# Designing a nanobody against an Arm DNA-binding domain protein

The target was an Arm DNA-binding domain-containing protein from Pseudomonadota. Its binding site lay on a largely helical surface where alanines and other nonpolar side chains alternate with polar and charged ones.

Target sequence: MLTDKRAKALKPTDKPVFDSKVTGLLLTPIKAGCKWILRFTSPVTRKRRDAGLGTYPEISIAEVRDKALAMRKLIDNGEDPIYQRHRDREVAAVAAAALTFEKAARQVHEELKPGWKNEKHAAQ

Starting nanobody sequence: EVQLVESGGGLVQAGESLRLSCAASGSISGIYLMGWYRQPPGKQREGVAAITSGGITVYAESVKGRFAISKANAKNTVYLQMNSLRPEDTAVYYCKVDQSRSSYWGQGTQVTVSS

Structure prediction before any mutation:
């Protein structure tokens, strides 16, 4: 049974404490505090996997339960939440690069026109 | 097909706020990125902000700290909260969604910021 009292009492040598409300959710001691993990069997690879969900008390018991439930829904629908998180980060990186490139191209264009009237190249 | 309906544009004074909305309908399964682009008068279309299906947000440097993108998954709607508006934010704002191999654009909504 996971409570704030139990979580605050965890020592680095203690075993992980599993949550009774969300299947596979656990709190485990680490060298500098406690870490939240969702342990699950991947519906894609059929292997056991651990997904990190942050640290206690930065992420509260209530907050981590909400996060873990969302991941359990993905698992129940046949998706691996680690793959989904990875793909989402890749999409975000591509989007951020596209925004940065467009801005940089315009700045170079404007800076290369001091008193000159011609365009050097089209922006993309 | 995905259909996009934008709303929330208008004429405002510098320093004021507007909130744009873009509601997606149709075959919306598999949308992985939603965002806002803008086209200032006489200039090329530029990216403003985007949000991934998992909620990661990205912003153009010119709008960081002033604009906030968010979404309501139950309504398949993306929002752009635009604060501290400046005359240079004047543009037609377009919603875009990326789905598998296709991208869809809204018709655009005019935002005009007077000095």

Residues are numbered sequentially along each chain, without an antibody numbering scheme. All structures and effects came from comparing predicted complexes, and none was measured.

Initially, the binder's CDR1 residues Tyr32 and Leu33 rested on target Val91, with Leu33 also reaching Ala95. In CDR2, Thr52 and the backbone of Gly54 hydrogen-bonded to target Asp88, while Ile56 and Val58 lay farther along the same helix. Each design was compared with the best so far, called the reference, which began as this starting nanobody.

## The CDR2 tip and its CDR1 neighbors

The first design changed Ser53 to Ala and Gly54 to Phe, and its affinity was estimated to be close to that of the reference. The new ring lay against target Met71, Leu74, Pro81, Gln84, Arg85 and Asp88. Both mutated residues made backbone hydrogen bonds to Asp88, and binder Asn73 gained bonds to target Asp66. The contacts did not explain why this added packing brought no gain, and neither mutation was kept.

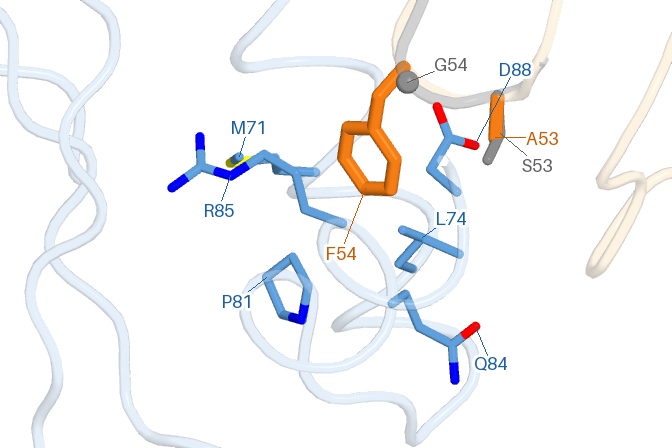
Gly54 to Phe and Ser53 to Ala near target Met71, Leu74 and Asp88, with the old binder overlaid on the new pose, old side chains gray, new ones orange and target residues blue. These views use one predicted model apiece and draw its polar contacts as dashes; a bond that most other predictions lack is treated as absent in the text.

With Ser53 to Arg and Gly54 to Ser, binding was expected to fall far below the reference. Both original residues had been next to target Asp88, but the variant could not be placed reliably. Although arginine can pair with aspartate, it may have been too long for this turn.

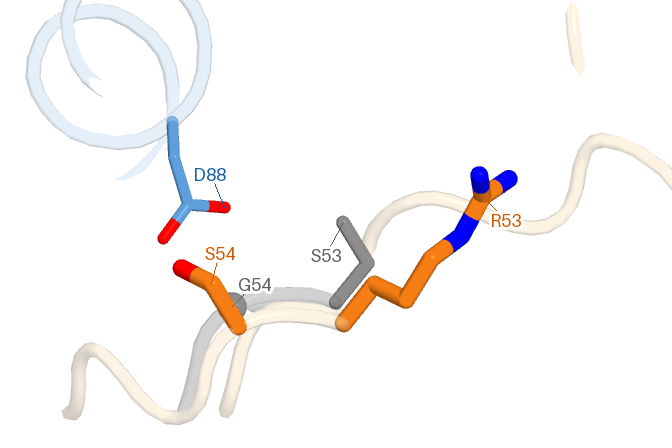
Ser53 to Arg and Gly54 to Ser beside target Asp88, with the variant overlaid on the earlier pose.

Modeling suggested that, upon Gly30 to Ala and Gly54 to Phe, the binder gained affinity. Where Gly30 had made no lasting contact, alanine met target Leu74 and Asn77. Phe54 kept the backbone bond to Asp88 and covered Met71, Leu74, Gln84 and Arg85. The binder shifted, and its Tyr32 left Val91 to lie against Leu74 and hydrogen-bond to Glu79. Since Phe54 had brought no gain alongside Ala53, the benefit may have depended on the combination around Leu74. Both mutations entered the new reference.

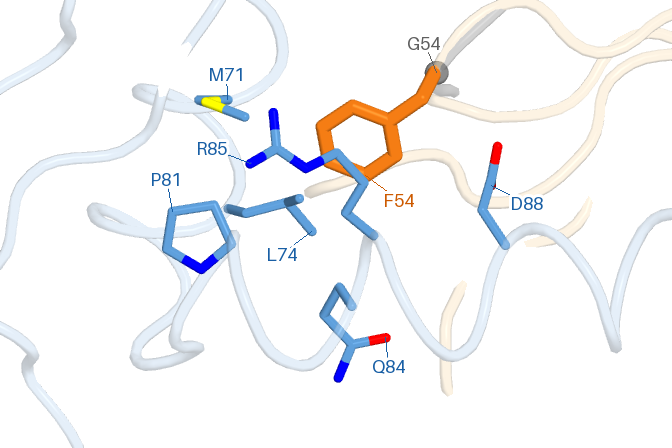
Gly54 to Phe among target Met71, Leu74, Gln84, Arg85 and Asp88, with the old binder overlaid on the new pose.

## Facing the helix around Asp88 and Val91

The design carrying Leu33 to Gln and Tyr104 to Lys had a lower estimated affinity than the reference. Gln33 still met target Val91 but lost Ala95, while CDR3 position 104 made no stable contact in either form. A polar amide was probably a poor partner for these nonpolar side chains.

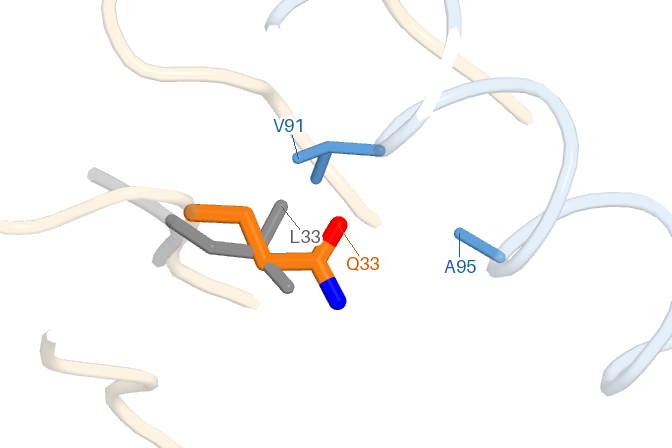
Leu33 to Gln opposite target Val91 and Ala95.

After Ser53 to Asp and Lys96 to Asp, binding was expected to decrease sharply. Like the serine, Asp53 only grazed target Ala70 and Asp88, and it also brushed Leu74. Its negative charge may have been repelled by Asp88. Binder position 96 did not engage the target, but reversing its charge could have disturbed the nanobody itself.

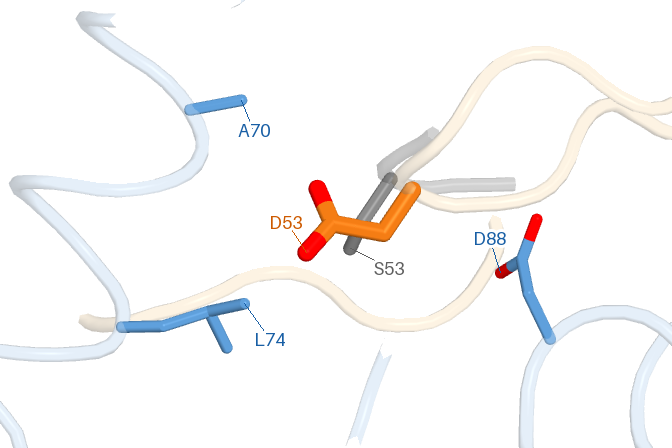
Ser53 to Asp near target Ala70, Leu74 and Asp88.

Changing Tyr32 to Gly and Leu33 to Lys cost the binder affinity in the model. Glycine gave up the ring's packing against target Leu74, Glu79 and Gln84, along with the hydrogen bond to Glu79. Lys33 only skimmed Val91 and Ala95, and the binder moved. Either the missing ring or a charge beside a nonpolar patch could have accounted for the loss.

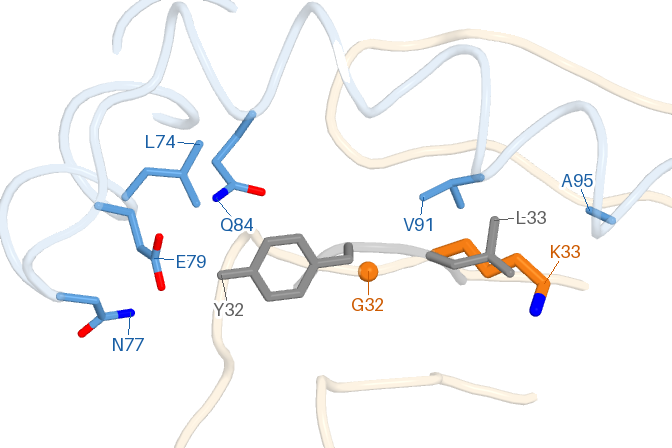
Tyr32 to Gly and Leu33 to Lys with target Leu74, Glu79, Gln84, Val91 and Ala95.

For Thr52 to Asn with Ser102 to Pro, estimated affinity was far below the reference, and no dependable binding geometry emerged. Thr52 had both hydrogen-bonded to target Asp88 and nestled against Val91 and Ala92, a dual role suited to its hydroxyl and methyl groups. Asparagine may not have matched it, though proline could also have distorted CDR3, where Ser102 had no stable target contact.

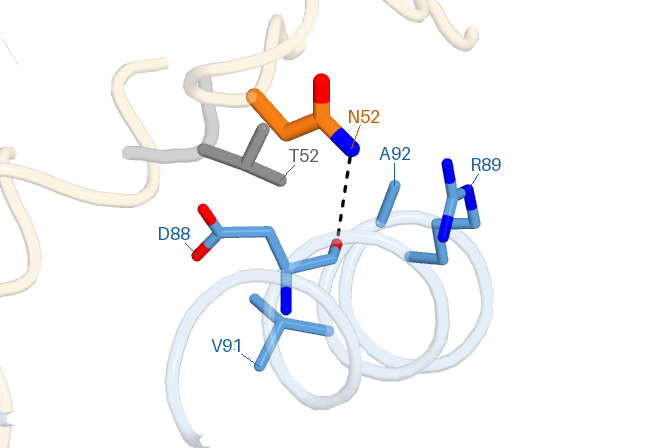
Thr52 to Asn near target Asp88, Val91 and Ala92.

With Val58 to Ile and Ser102 to Leu, binding was expected to stay about level. Ile58 retained target Ala92, Ala96 and Leu99 but lost Ala95, while the binder's framework Tyr37 gained contact with that leucine. Leu102 found no partner. This nonpolar stretch seemed to accept either branched side chain, and the reference stood unchanged.

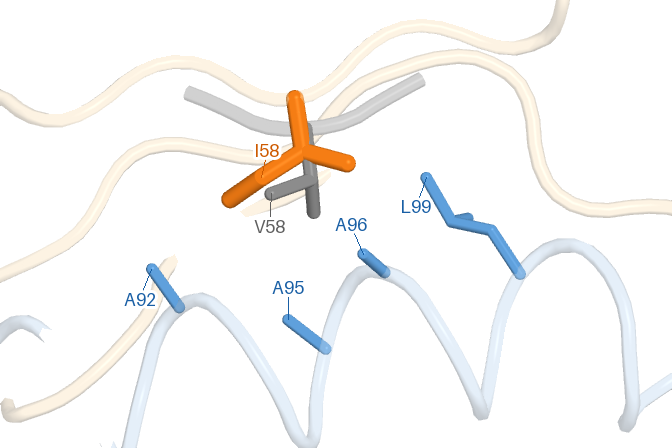
Val58 to Ile along target Ala92, Ala95, Ala96 and Leu99.

Upon Ser29 to Gly and Leu33 to Gly, the binder was predicted to lose much of its affinity. Position 29 merely traded a glancing contact with target Asn77 for one with Lys73, but Gly33 no longer reached Val91 or Ala95. The binder shifted, bringing Phe54 onto target Pro81 and Asn73 onto target Ala70. These gains apparently could not offset the lost side chain, and the glycines may also have loosened CDR1.

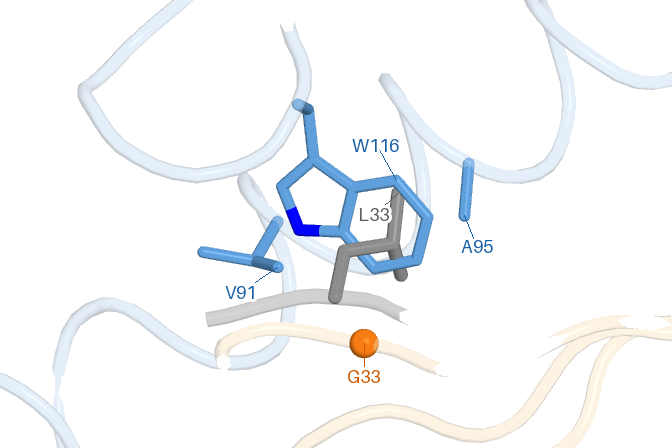
Leu33 to Gly opposite target Val91 and Ala95.

The design with Leu33 to Val and Ile56 to Thr had a higher estimated affinity than the reference. Ile56 had lain against target Asp88, Arg89 and Ala92. Threonine kept Ala92 and hydrogen-bonded to Asp88, plausibly a better match for a carboxylate. Val33 remained nonpolar but touched Val91 and Ala95 only lightly. As the binder shifted, Phe54 lost its backbone bond to Asp88 and Thr52 its packing there. The mutations were not tested separately, and both were carried forward.

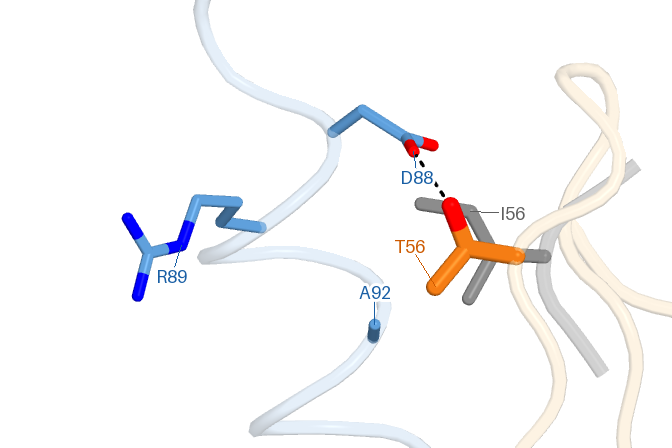
Ile56 to Thr beside target Asp88, Arg89 and Ala92.

## The patch around Leu74 and Asn77

With Phe54 to Val and Tyr59 to Asn, binding was expected to drop steeply, and the complex could not be modeled with confidence. Phe54 had spanned target Met71, Leu74, Gln84, Arg85 and Asp88, whereas Tyr59 had only brushed target Leu99. Valine lacked the ring's reach, and its branching may have strained a turn that had accepted glycine.

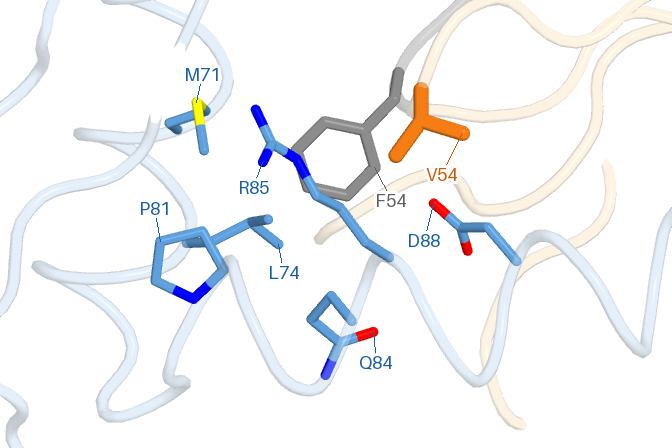
Phe54 to Val among target Met71, Leu74, Gln84, Arg85 and Asp88.

Modeling suggested that the binder roughly retained its affinity upon Tyr59 to Asn and Ser100 to Asn. Asn59 still grazed target Leu99. Asn100 turned a faint contact with target Asn77 into a hydrogen bond, while binder Ala74 lost its backbone bond to target Asp66. Neither mutation was kept, but the tolerance of Asn59 here pointed to Val54 as the likelier cause of the preceding loss.

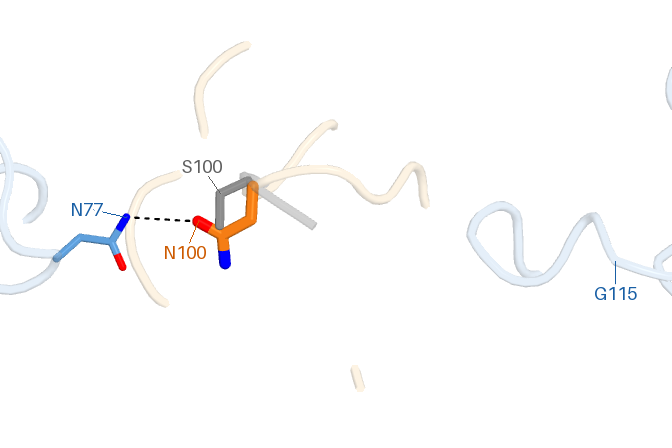
Ser100 to Asn near target Asn77 and Gly115.

Combining Ser29 to His with Tyr32 to Leu gave a lower estimated affinity than the reference. His29 skimmed target Asn77 as serine had. Leu32 lost the tyrosine's packing and hydrogen bond with Glu79, kept only a light touch on Leu74, and the binder moved. Together with the earlier glycine variant, this suggested that the position benefited from a ring with a polar tip.

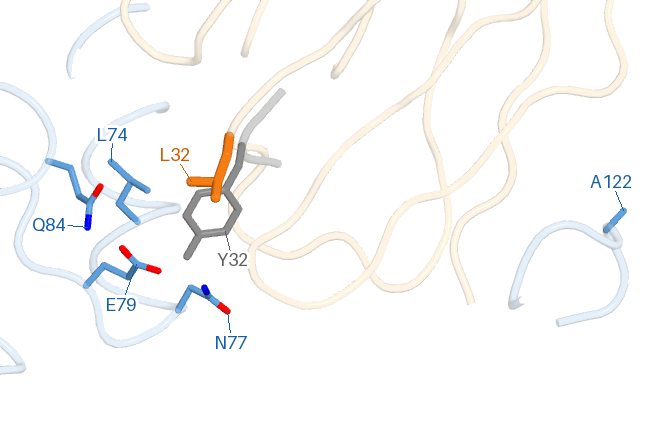
Tyr32 to Leu near target Leu74, Asn77, Glu79 and Gln84.

Once Ser53 to Ala and Gln99 to Leu were introduced, binding was expected to increase. Ser53 had grazed target Ala70 and Leu74, and alanine grazed only Ala70. Binder position 99, in CDR3, had no stable contact before or after. The contacts therefore did not explain the gain, and Ala53 had shown no benefit in its earlier pairing. Both mutations joined the reference.

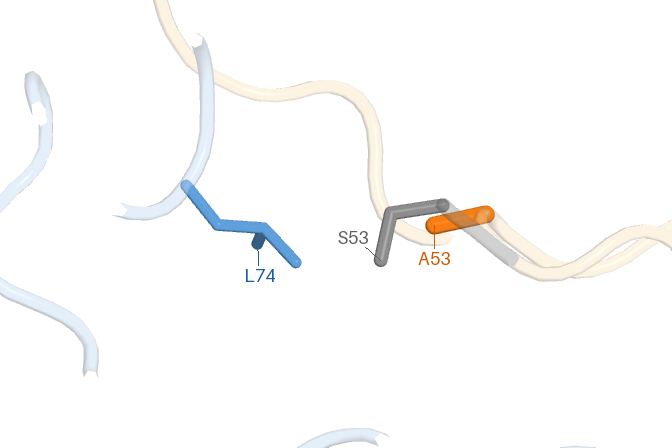
Ser53 to Ala near target Leu74.

## The core and its margins

Upon Thr52 to Gly and Ala53 to Val, the model indicated a large loss of affinity. Gly52 gave up the hydrogen bond to target Asp88 and the packing on Val91 and Ala92. Val53 reached Leu74 and made a backbone bond to Asp88. The shifted binder gained contacts with target Ala70, Gln84 and Val91, but its Gly47 lost a backbone bond to target Leu99 and its Val58 left Ala95. The new contacts apparently could not replace Thr52 and the original alignment.

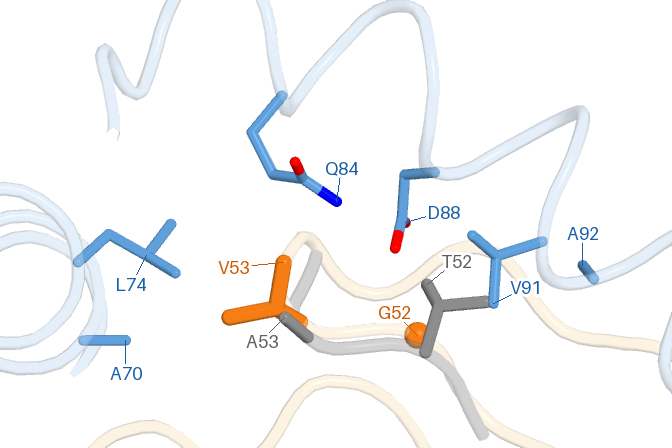
Thr52 to Gly and Ala53 to Val with target Ala70, Leu74, Asp88, Val91 and Ala92.

The design with Ala30 to Ser and Ser103 to Asp was estimated to bind far more weakly than the reference. Ser30 kept target Leu74 but lost Asn77, as did the hydrogen bond from binder Tyr32. Binder Arg45 also came near the like-charged target Arg106. A hydroxyl may have suited position 30 less than a plain methyl group, although an indirect effect of Asp103, which made no stable contact, remained possible.

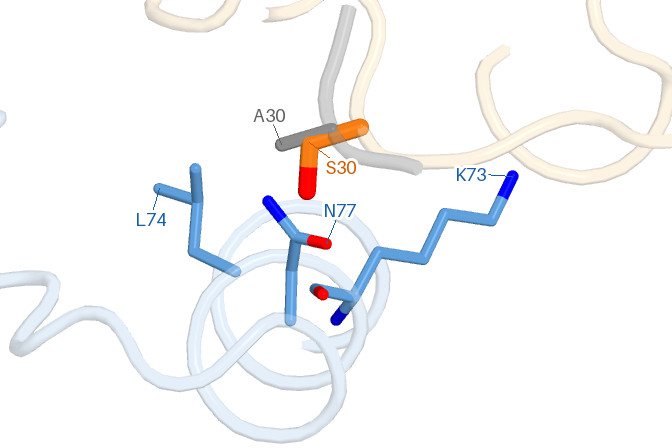
Ala30 to Ser near target Lys73, Leu74 and Asn77.

With Ala53 to Lys and Arg101 to Lys, binding was expected to decrease greatly, and no reliable arrangement was found. Ala53 had only brushed target Ala70, and Arg101 target His109. Arginine, aspartate, valine and now lysine at position 53 had all accompanied large predicted losses. This suggested limited room, although each had come with a second mutation.

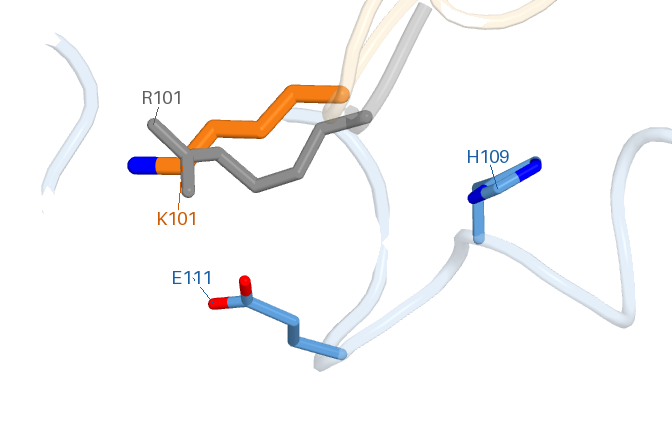
Arg101 to Lys near target His109 and Glu111, with the variant overlaid on the earlier pose.

Modeling suggested that, upon Ala50 to Phe and Ser102 to Trp, the binder lost affinity. Phe50 pressed against target Ala95 and Leu99, which alanine had scarcely reached, while Trp102 found no partner. The binder shifted, its Val58 exchanged Ala95 for target Leu99, and the backbone bond from Gly47 to that leucine disappeared. The ring may have wedged apart surfaces that already fitted.

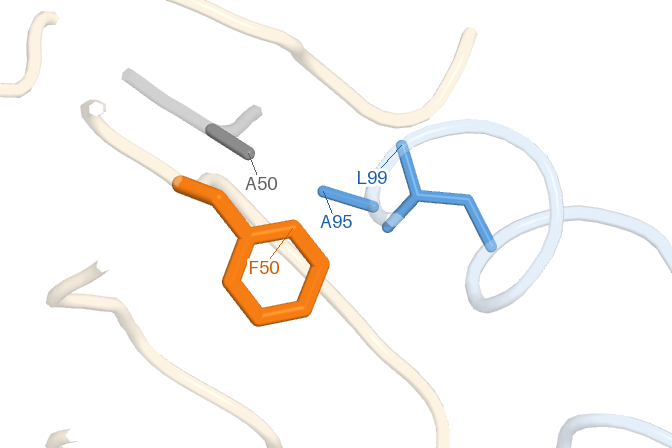
Ala50 to Phe against target Ala95 and Leu99.

## What the target wants from a binder

The best design combined Gly30 to Ala, Leu33 to Val, Ser53 to Ala, Gly54 to Phe, Ile56 to Thr and Gln99 to Leu. Its interface was modeled with confidence, and it was predicted to bind far better than the starting nanobody.

Final sequence: EVQLVESGGGLVQAGESLRLSCAASGSISAIYVMGWYRQPPGKQREGVAAITAFGTTVYAESVKGRFAISKANAKNTVYLQMNSLRPEDTAVYYCKVDLSRSSYWGQGTQVTVSS

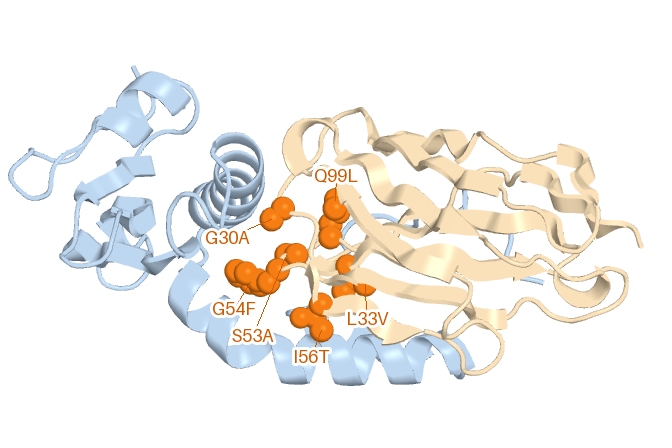
The final complex, with the target pale blue, the binder pale orange and side chains that differ from the start shown as orange spheres.

The predictions favored small hydroxyl-bearing side chains around target Asp88, supplied by binder Thr52 and Thr56. Around target Leu74 they favored a combination of a methyl group at binder position 30, a phenylalanine at 54 and a tyrosine at 32, whose hydroxyl reached target Asn77 and Glu79. The nonpolar stretch from target Val91 to Leu99 suited modest aliphatic residues, such as valine at binder position 33 and valine or isoleucine at 58.

The framework supported both ends of the site. Binder Tyr37 and Gly47 met target Leu99, and Trp105 met target Glu102, while binder Asn73, Ala74 and Asn76 hydrogen-bonded to the region of target Asp66 and Lys73.

Because mutations came in pairs, preferences at single positions remain inferences. With that caution, the predictions disfavored anything larger than alanine or serine at binder position 53, a bulky ring at 50, and glycine or polar side chains at 33. They also argued against giving up Ala30, Tyr32, Thr52 or Phe54 once these were in place.